How does a binder grip a surface where oily side chains lie next to acidic ones? Burying leucine, valine and phenylalanine is favorable, but burying an aspartate without a polar partner is costly. That is the problem posed by this site on a DUF4258 domain-containing protein from Planctomycetota. Our binder is a nanobody, with three binding loops called CDR1, CDR2 and CDR3. Nothing here is tested at the bench: structures and effects on binding alike are computed.

Target sequence: MNLHDALIDWDEPDDENSNTGHIAEHGLTPDEVESALFDGDTTFDVSDSSGRPIAFGKTVTGRFIAIVFEVLNIADPLIVRPITAYEVSEPRK

Starting nanobody: QVQLVESGGGLVQAGGSLRLSCAASGRTSGLFTMAWFRQAPGKEREFVAAVLKDGLTSYADSVKGRFTISRDNAKNTVFLQMNSLKPEDTAVYYCAADLSIRGVTSEEDYAYWGQGTQVTVSS

Predicted starting complex, target first:
């Protein structure tokens, strides 16, 4: 519900150092990253190494990924910019 | 799950200051967004301020420059420093928290709520 109002800021695919290019280096698409960000079981924290927000969630394609992002605008609208994303091992409960 | 307990409310003269605290207990790992709301008699609950785990903050226009939100991530505690208080700041102040970032200004953005603490600002 609430995150569905968020805008996801993606660079043009042909820009050098684009965020779409960075996730593609890890075999991920914008749709996969968005599906993980919007998933109801996704958890959010702050990266120990960079201090940036980080999300851990599962894509609709069944991959468990980490997404490093930044909040460009906190409200009206919420705007989130993925910086990079990569597959990680899902922790067992 | 997560319990939020506010403290620091009370009666204060206009122009005075108060500091509210909200301690989170229970399964507090992953509380990403913490906030304060307030509700004056006969009015809807309204957003006051929010702080994200990375330190990013947002304020309602009516409190900007007078109120400061902060958090201690190690203690899962959020604070609201209220300066230059006005009678219109009189309200029950509620602590709110969420595990994600869904937005920050709406009640529906928050899964967990405290019971509130009364702040009364007299003329």
């Amino acid at each position: 519900m609430n995150l569905h109002d968020a805008l996801i800021d993606w660079d043009e695919p042909d820009d050098e150092n684009s965020n779409t290019g960075h996730i593609a280096e890890h075999g991920l698409t914008p749709d996969e990253v968005e599906s993980a960000l919007f998933d109801g079981d996704t958890t959010f924290d702050v990266s120990d190494s960079s201090g940036r927000p980080i999300a851990f969630g599962k894509t609709v394609t069944g991959r468990f990924i980490a997404i490093v992002f930044e909040v460009l605008n906190i409200a009206d609208p919420l705007i989130v910019r993925p910086i990079t994303a990569y597959e990680v091992s899902e922790p067992r409960k | 799950q997560v319990q939020l307990v506010e403290s620091g409310g009370g009666l204060v003269q206009a122009g005075g200051s108060l500091r509210l605290s909200c301690a989170a207990s229970g399964r507090t790992s992953g509380l990403f967004t913490m906030a304060w709301f307030r509700q004056a008699p006969g009015k809807e609950r309204e957003f006051v301020a929010a702080v994200l785990k990375d330190g990013l903050t947002s304020y309602a226009d009516s409190v900007k420059g007078r109120f400061t939100i902060s958090r201690d991530n190690a203690k899962n505690t959020v604070f609201l420093q209220m300066n230059s208080l006005k009678p219109e700041d009189t309200a029950v102040y509620y602590c709110a928290a969420d595990l994600s970032i869904r937005g920050v200004t709406s009640e529906e953005d928050y899964a967990y709520w405290g019971q509130g603490t009364q702040v009364t600002v007299s003329s």

Residues are numbered sequentially along each chain, not by an antibody scheme. At the start, CDR1 lies on the target's F44, D45 and P53. CDR2 runs from the target's D45 and V46 across to V71 and I74, while CDR3 reaches its N2, F44, I74 and L78. Each round edits the parent sequence, meaning the best design so far.

In round 1, what does I101L in CDR3 do?

Prediction: Binding is improved in the model, and L101 enters the parent sequence. The isoleucine rests against the target's F44 and L78, whereas leucine keeps only L78, so the contacts do not explain the gain. Leucine branches farther from the backbone, which may suit the space better.

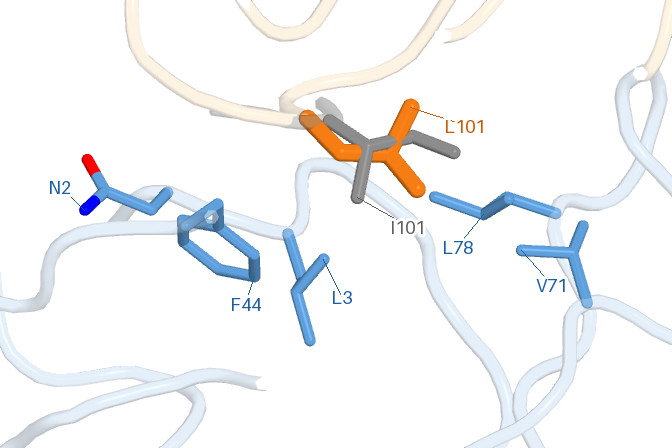
I101L near the target's L3, F44, V71 and L78, with the old side chain gray, the new one orange and target residues blue. Throughout, dashed lines are the polar contacts of just the one model drawn; only those that persist from model to model count as bonds in the text.

What happens in round 2, with K53Y in CDR2 and R102M in CDR3?

Prediction: The pair is very harmful in silico. In the parent sequence, K53 forms a salt bridge with the target's D45 and touches V46, while R102 lies against the target's N2 and shares a backbone hydrogen bond with it. The variant has no reliable placement on the target, and we cannot tell which edit is responsible.

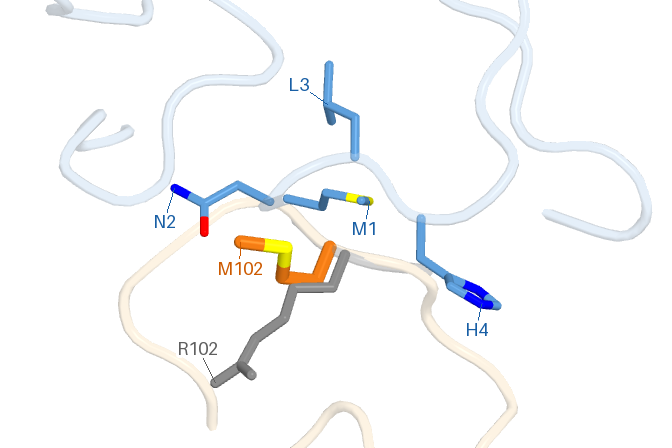
R102M, laid onto the parent's pose, beside the target's M1, N2, L3 and H4.

How do L56I in CDR2 and G103D in CDR3 fare in round 3?

Prediction: They underperform badly in silico. L56 covers the target's V71 and I74, and G103 grazes its L78. After the edits, the model cannot settle on a complex. A new carboxylate near the target's D76 may be repelled, although the altered branching at 56 could also be at fault.

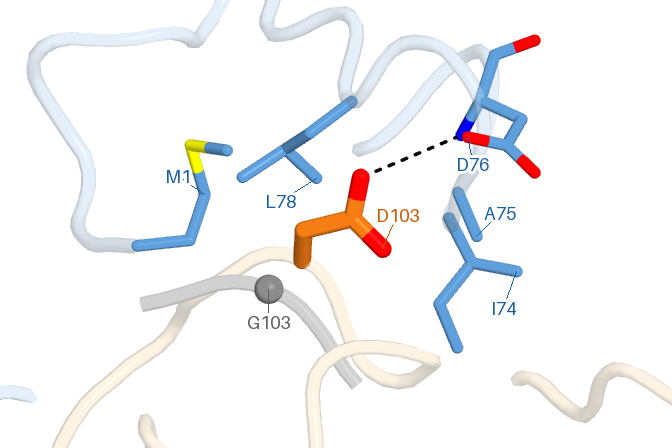
G103D near the target's I74, A75, D76 and L78.

Round 4 brings T105Y in CDR3. What follows?

Prediction: Predicted binding is sharply reduced. T105 only brushes the target's A75 and D76, yet tyrosine leaves no dependable binding arrangement. A light contact need not mean spare room, and the ring may crowd this target loop.

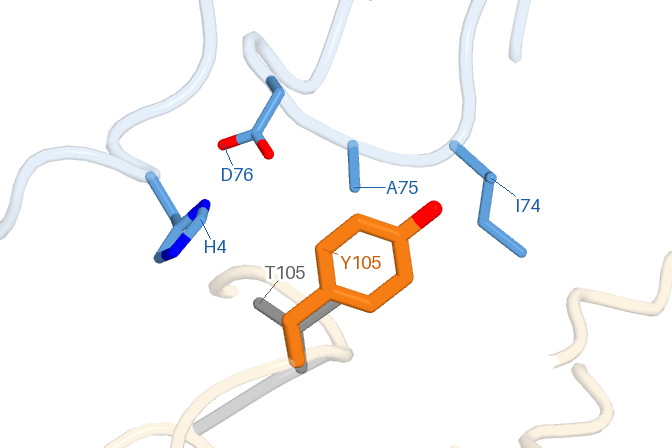
T105Y with the target's H4, I74, A75 and D76.

What about L101Y, in CDR3, for round 5?

Prediction: This edit is predicted to be very harmful. Leucine sits against the target's L78, but with tyrosine the nanobody's position becomes uncertain. A rigid ring with a polar tip probably fits poorly in this oily spot.

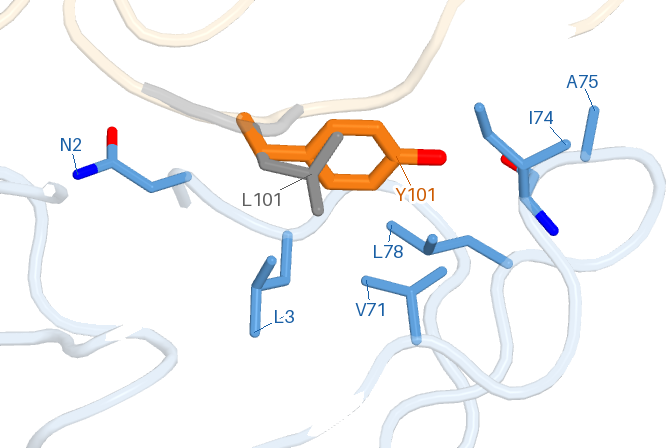
L101Y, superimposed on the parent's pose, near the target's L3, V71, I74 and L78.

And L101W, in round 6?

Prediction: It too underperforms by a wide margin in silico. Leucine's contact with the target's L78 again gives way to an unresolved complex. Both aromatic results suggest limited space here, so extra hydrophobic surface helps only if it fits.

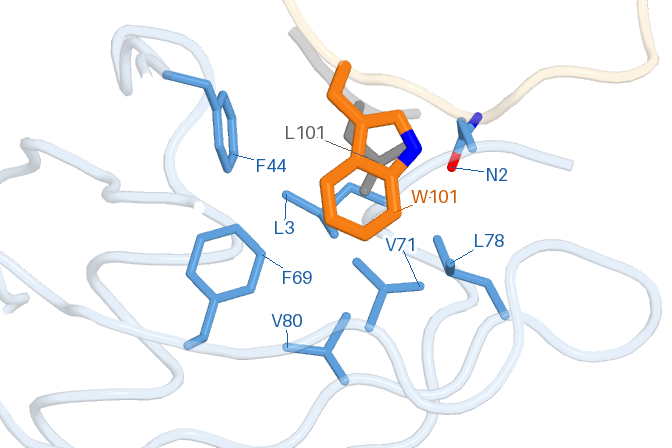
L101W among the target's L3, F44, F69, V71, L78 and V80.

Round 7 turns to CDR1. What is the effect of F32L?

Prediction: Modelled binding is greatly reduced. F32 spans the target's F44, D45 and P53, and the leucine variant cannot be placed with confidence. Flat rings pack well against proline and other aromatics, and leucine probably cannot cover the same surface.

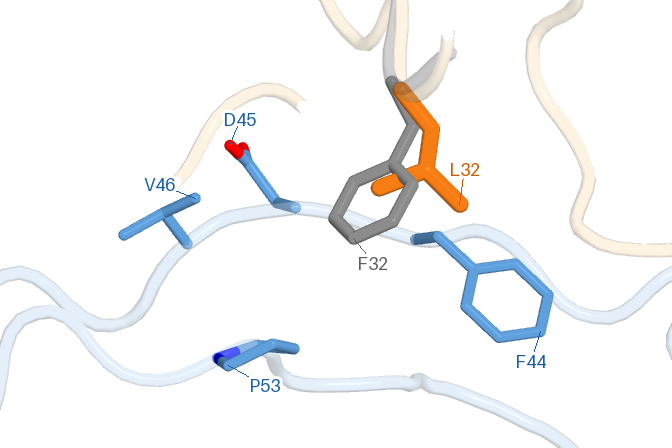
F32L, overlaid on the parent's pose, with the target's F44, D45, V46 and P53.

Where does round 8 lead, with T57W in CDR2 and R102H in CDR3?

Prediction: The variant underperforms in silico. Tryptophan merely skims the target's I74, just as threonine does. Histidine gives up R102's packing and backbone hydrogen bond with the target's N2, and only grazes its L78. That loss is a plausible cause, though the edits are not separated.

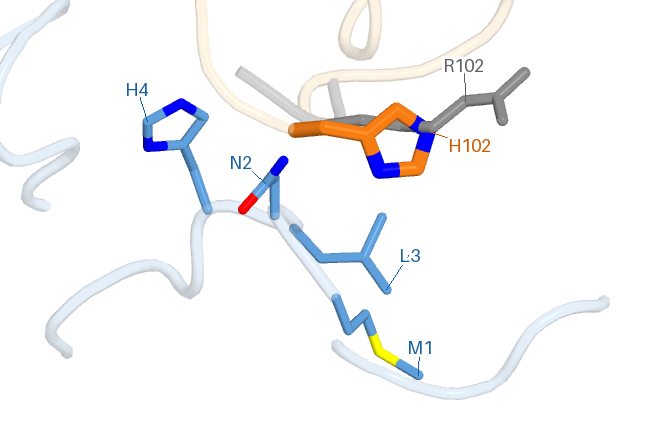
R102H beside the target's M1, N2, L3 and H4.

What do L52I in CDR2 and S100D in CDR3 bring in round 9?

Prediction: Together they are predicted to be highly harmful. L52 leans on the target's I74 and S100 on its F44, but the edited nanobody finds no convincing fit. Pressing a charge against phenylalanine could be costly, and so could reshaping the contact with I74.

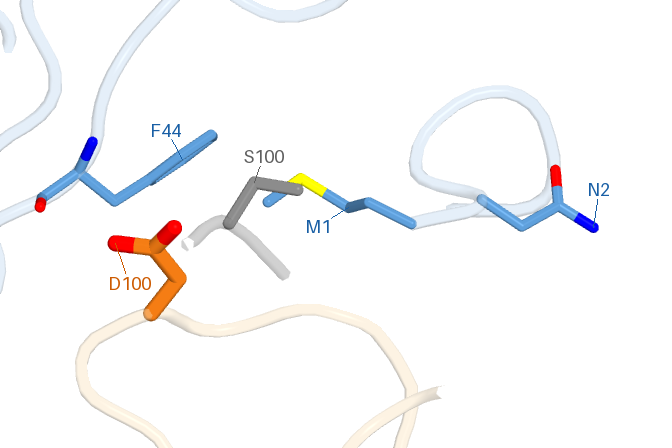
S100D near the target's M1, N2 and F44.

Round 10 pairs R102T with T105A, both in CDR3. What is the result?

Prediction: Predicted binding is reduced. T102 still touches the target's N2 but lacks the backbone hydrogen bond, and A105 loses threonine's light contact with the target's A75 and D76. The binder's L52 newly reaches the target's V71, apparently without compensating. As in round 8, a side-chain swap at 102 comes with the loss of a backbone bond, perhaps because the loop moves.

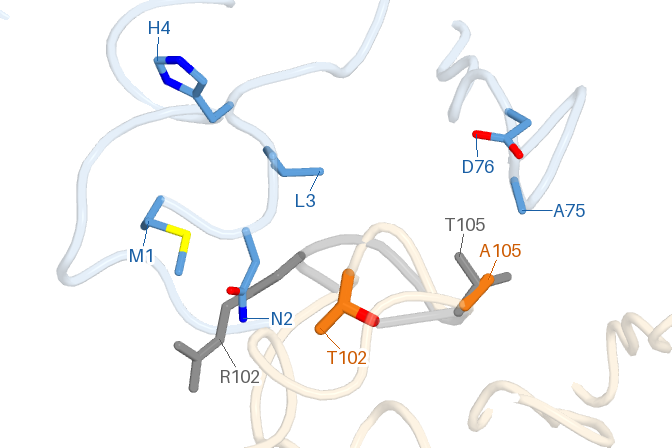
R102T and T105A with the target's N2, H4, A75 and D76.

How does CDR3 respond to L99T and G103Q in round 11?

Prediction: The variant outperforms the parent sequence in silico, and both edits are kept. Position 99 barely meets the target's F44 either way. Where glycine only grazes the target's L78, Q103 packs against it and hydrogen-bonds to the backbone of the target's D76. The binder's L101 also gains the target's F44 and F69. Unlike round 3's aspartate, glutamine is neutral and can donate hydrogen bonds, which plausibly suits an acidic loop, but its share of the gain is not isolated.

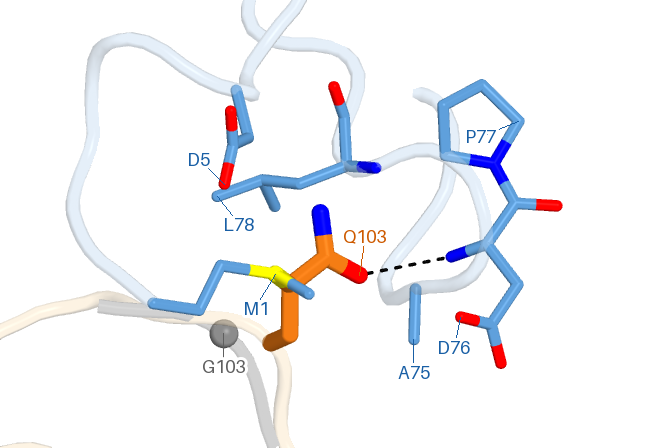
G103Q near the target's D5, D76, P77 and L78.

In round 12, what comes of F32V in CDR1 with S106T in CDR3?

Prediction: Computed binding is severely reduced. F32 lies across the target's F44, D45 and P53, while S106 hardly reaches its M1. The variant yields no trustworthy complex. Given round 7, losing the ring is the likelier cause.

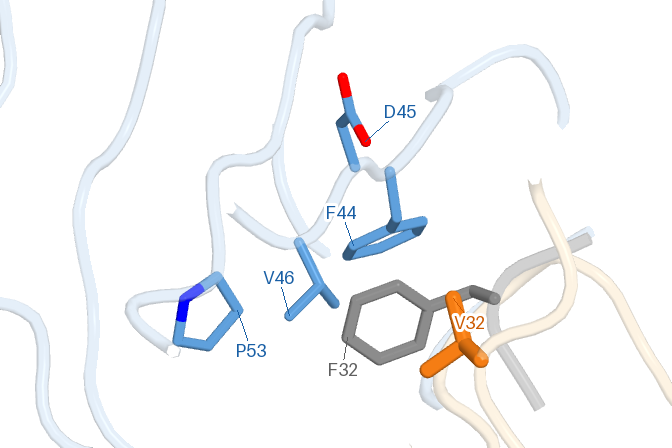
F32V with the target's F44, D45, V46 and P53.

What of S58Y in CDR2 and L101E in CDR3, in round 13?

Prediction: This combination underperforms heavily in silico. S58 touches the target's I74, and L101 now nestles among its F44, F69 and L78. With both replaced, the binding mode is undefined. Burying glutamate in that hydrophobic cluster should be expensive, and tyrosine at 58 may add crowding.

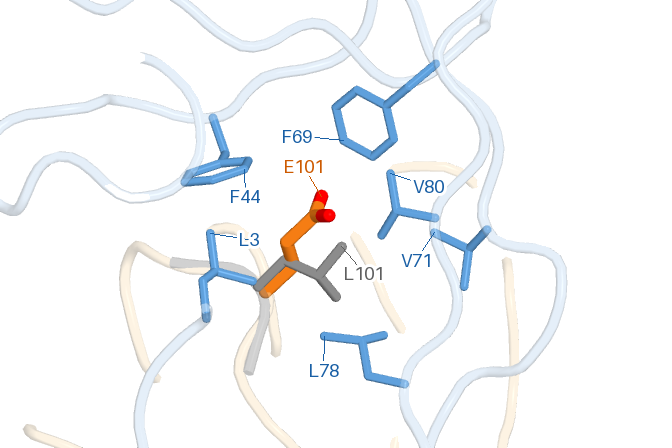
L101E, laid onto the parent's pose, among the target's F44, F69, V71 and L78.

Round 14 places K53Y and S58F in CDR2. How do they do?

Prediction: They are predicted to be strongly harmful. K53 pairs with the target's D45 and touches V46, and S58 meets its I74, but the variant has no clear footing. Tyrosine at 53 and rings at 58 each recur in poor variants, which suggests trouble with bulk, though neither is tried alone.

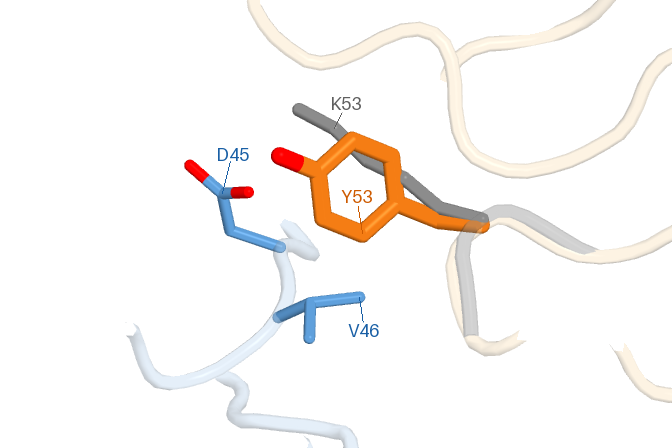
K53Y, superimposed on the parent's pose, beside the target's D45 and V46.

What happens with K53L in CDR2 and A111D in CDR3 in round 15?

Prediction: Predicted binding is greatly improved, and both edits join the parent sequence. L53 trades the salt bridge for packing along the target's F44, D45 and V46. Position 111 makes no lasting contact before or after.

The nanobody also shifts. Its F32 gains the target's F69, its L52 gains V71, and its L101 forms a backbone hydrogen bond with the target's A6. Meanwhile the binder's F32, L56 and S100 release the target's D45, I74 and F44, respectively. The salt bridge is evidently dispensable here, perhaps because water competes for exposed charges, and leucine may fit the strand where tyrosine does not. An indirect contribution from D111 remains possible.

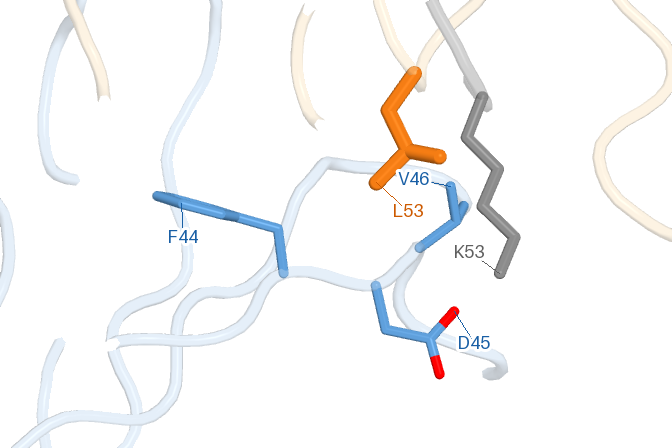
K53L with the target's F44, D45 and V46.

In round 16, what does D109S in CDR3 change?

Prediction: The edit is predicted to be harmless, with binding about unchanged, and it is not carried forward. D109 now hydrogen-bonds to and rests on the target's H4, which serine scarcely touches. The binder's V104 also loses the target's L78. These losses seem to matter little, and the contacts do not show why.

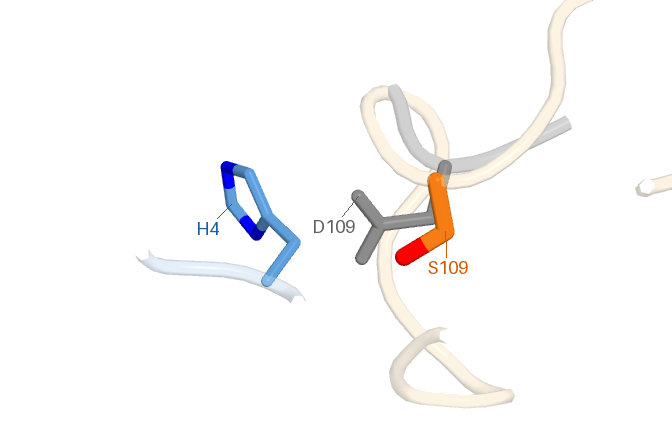
D109S beside the target's H4.

The best design overall is that of round 15. It carries K53L, L99T, I101L, G103Q and A111D, far outperforms the starting nanobody in silico, and has a confidently modelled interface.

Final nanobody: QVQLVESGGGLVQAGGSLRLSCAASGRTSGLFTMAWFRQAPGKEREFVAAVLLDGLTSYADSVKGRFTISRDNAKNTVFLQMNSLKPEDTAVYYCAADTSLRQVTSEEDYDYWGQGTQVTVSS

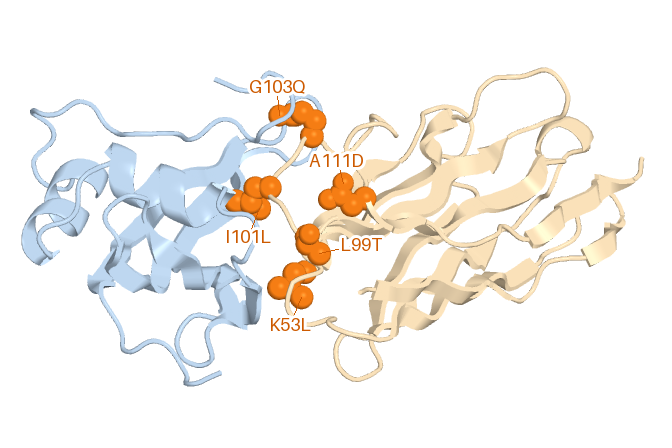
The whole final complex, with the target pale blue, the binder pale orange and side chains that differ from the start as orange spheres.

So what does this target want from a binder? The predictions favor a hydrophobic center of well-fitted side chains. That means leucine at 101 against the target's L37, F38, F44 and F69, a phenylalanine ring at 32 over its F44, P53 and F69, and leucine at 53 along its F44 to V46 strand. The binder's L52, L56, S58 and V104 together cover the target's V71, I74 and L78.

Around that center, the predictions favor neutral hydrogen bonding. The binder's Q103 engages the backbone of the target's H4, D5 and L78, its T105 bonds to the target's D76, and the backbones of its S29 and L101 pair with the target's F44 and A6. Arginine is the best of the residues tried at 102, while the aspartate at 109 appears optional.

The predictions argue most directly against large rings at 101, tyrosine at 105 and a smaller side chain at 32. On the weaker evidence of paired edits, they also disfavor rings at 53 and 58, isoleucine at 52 and 56, and acids at 100, 101 and 103.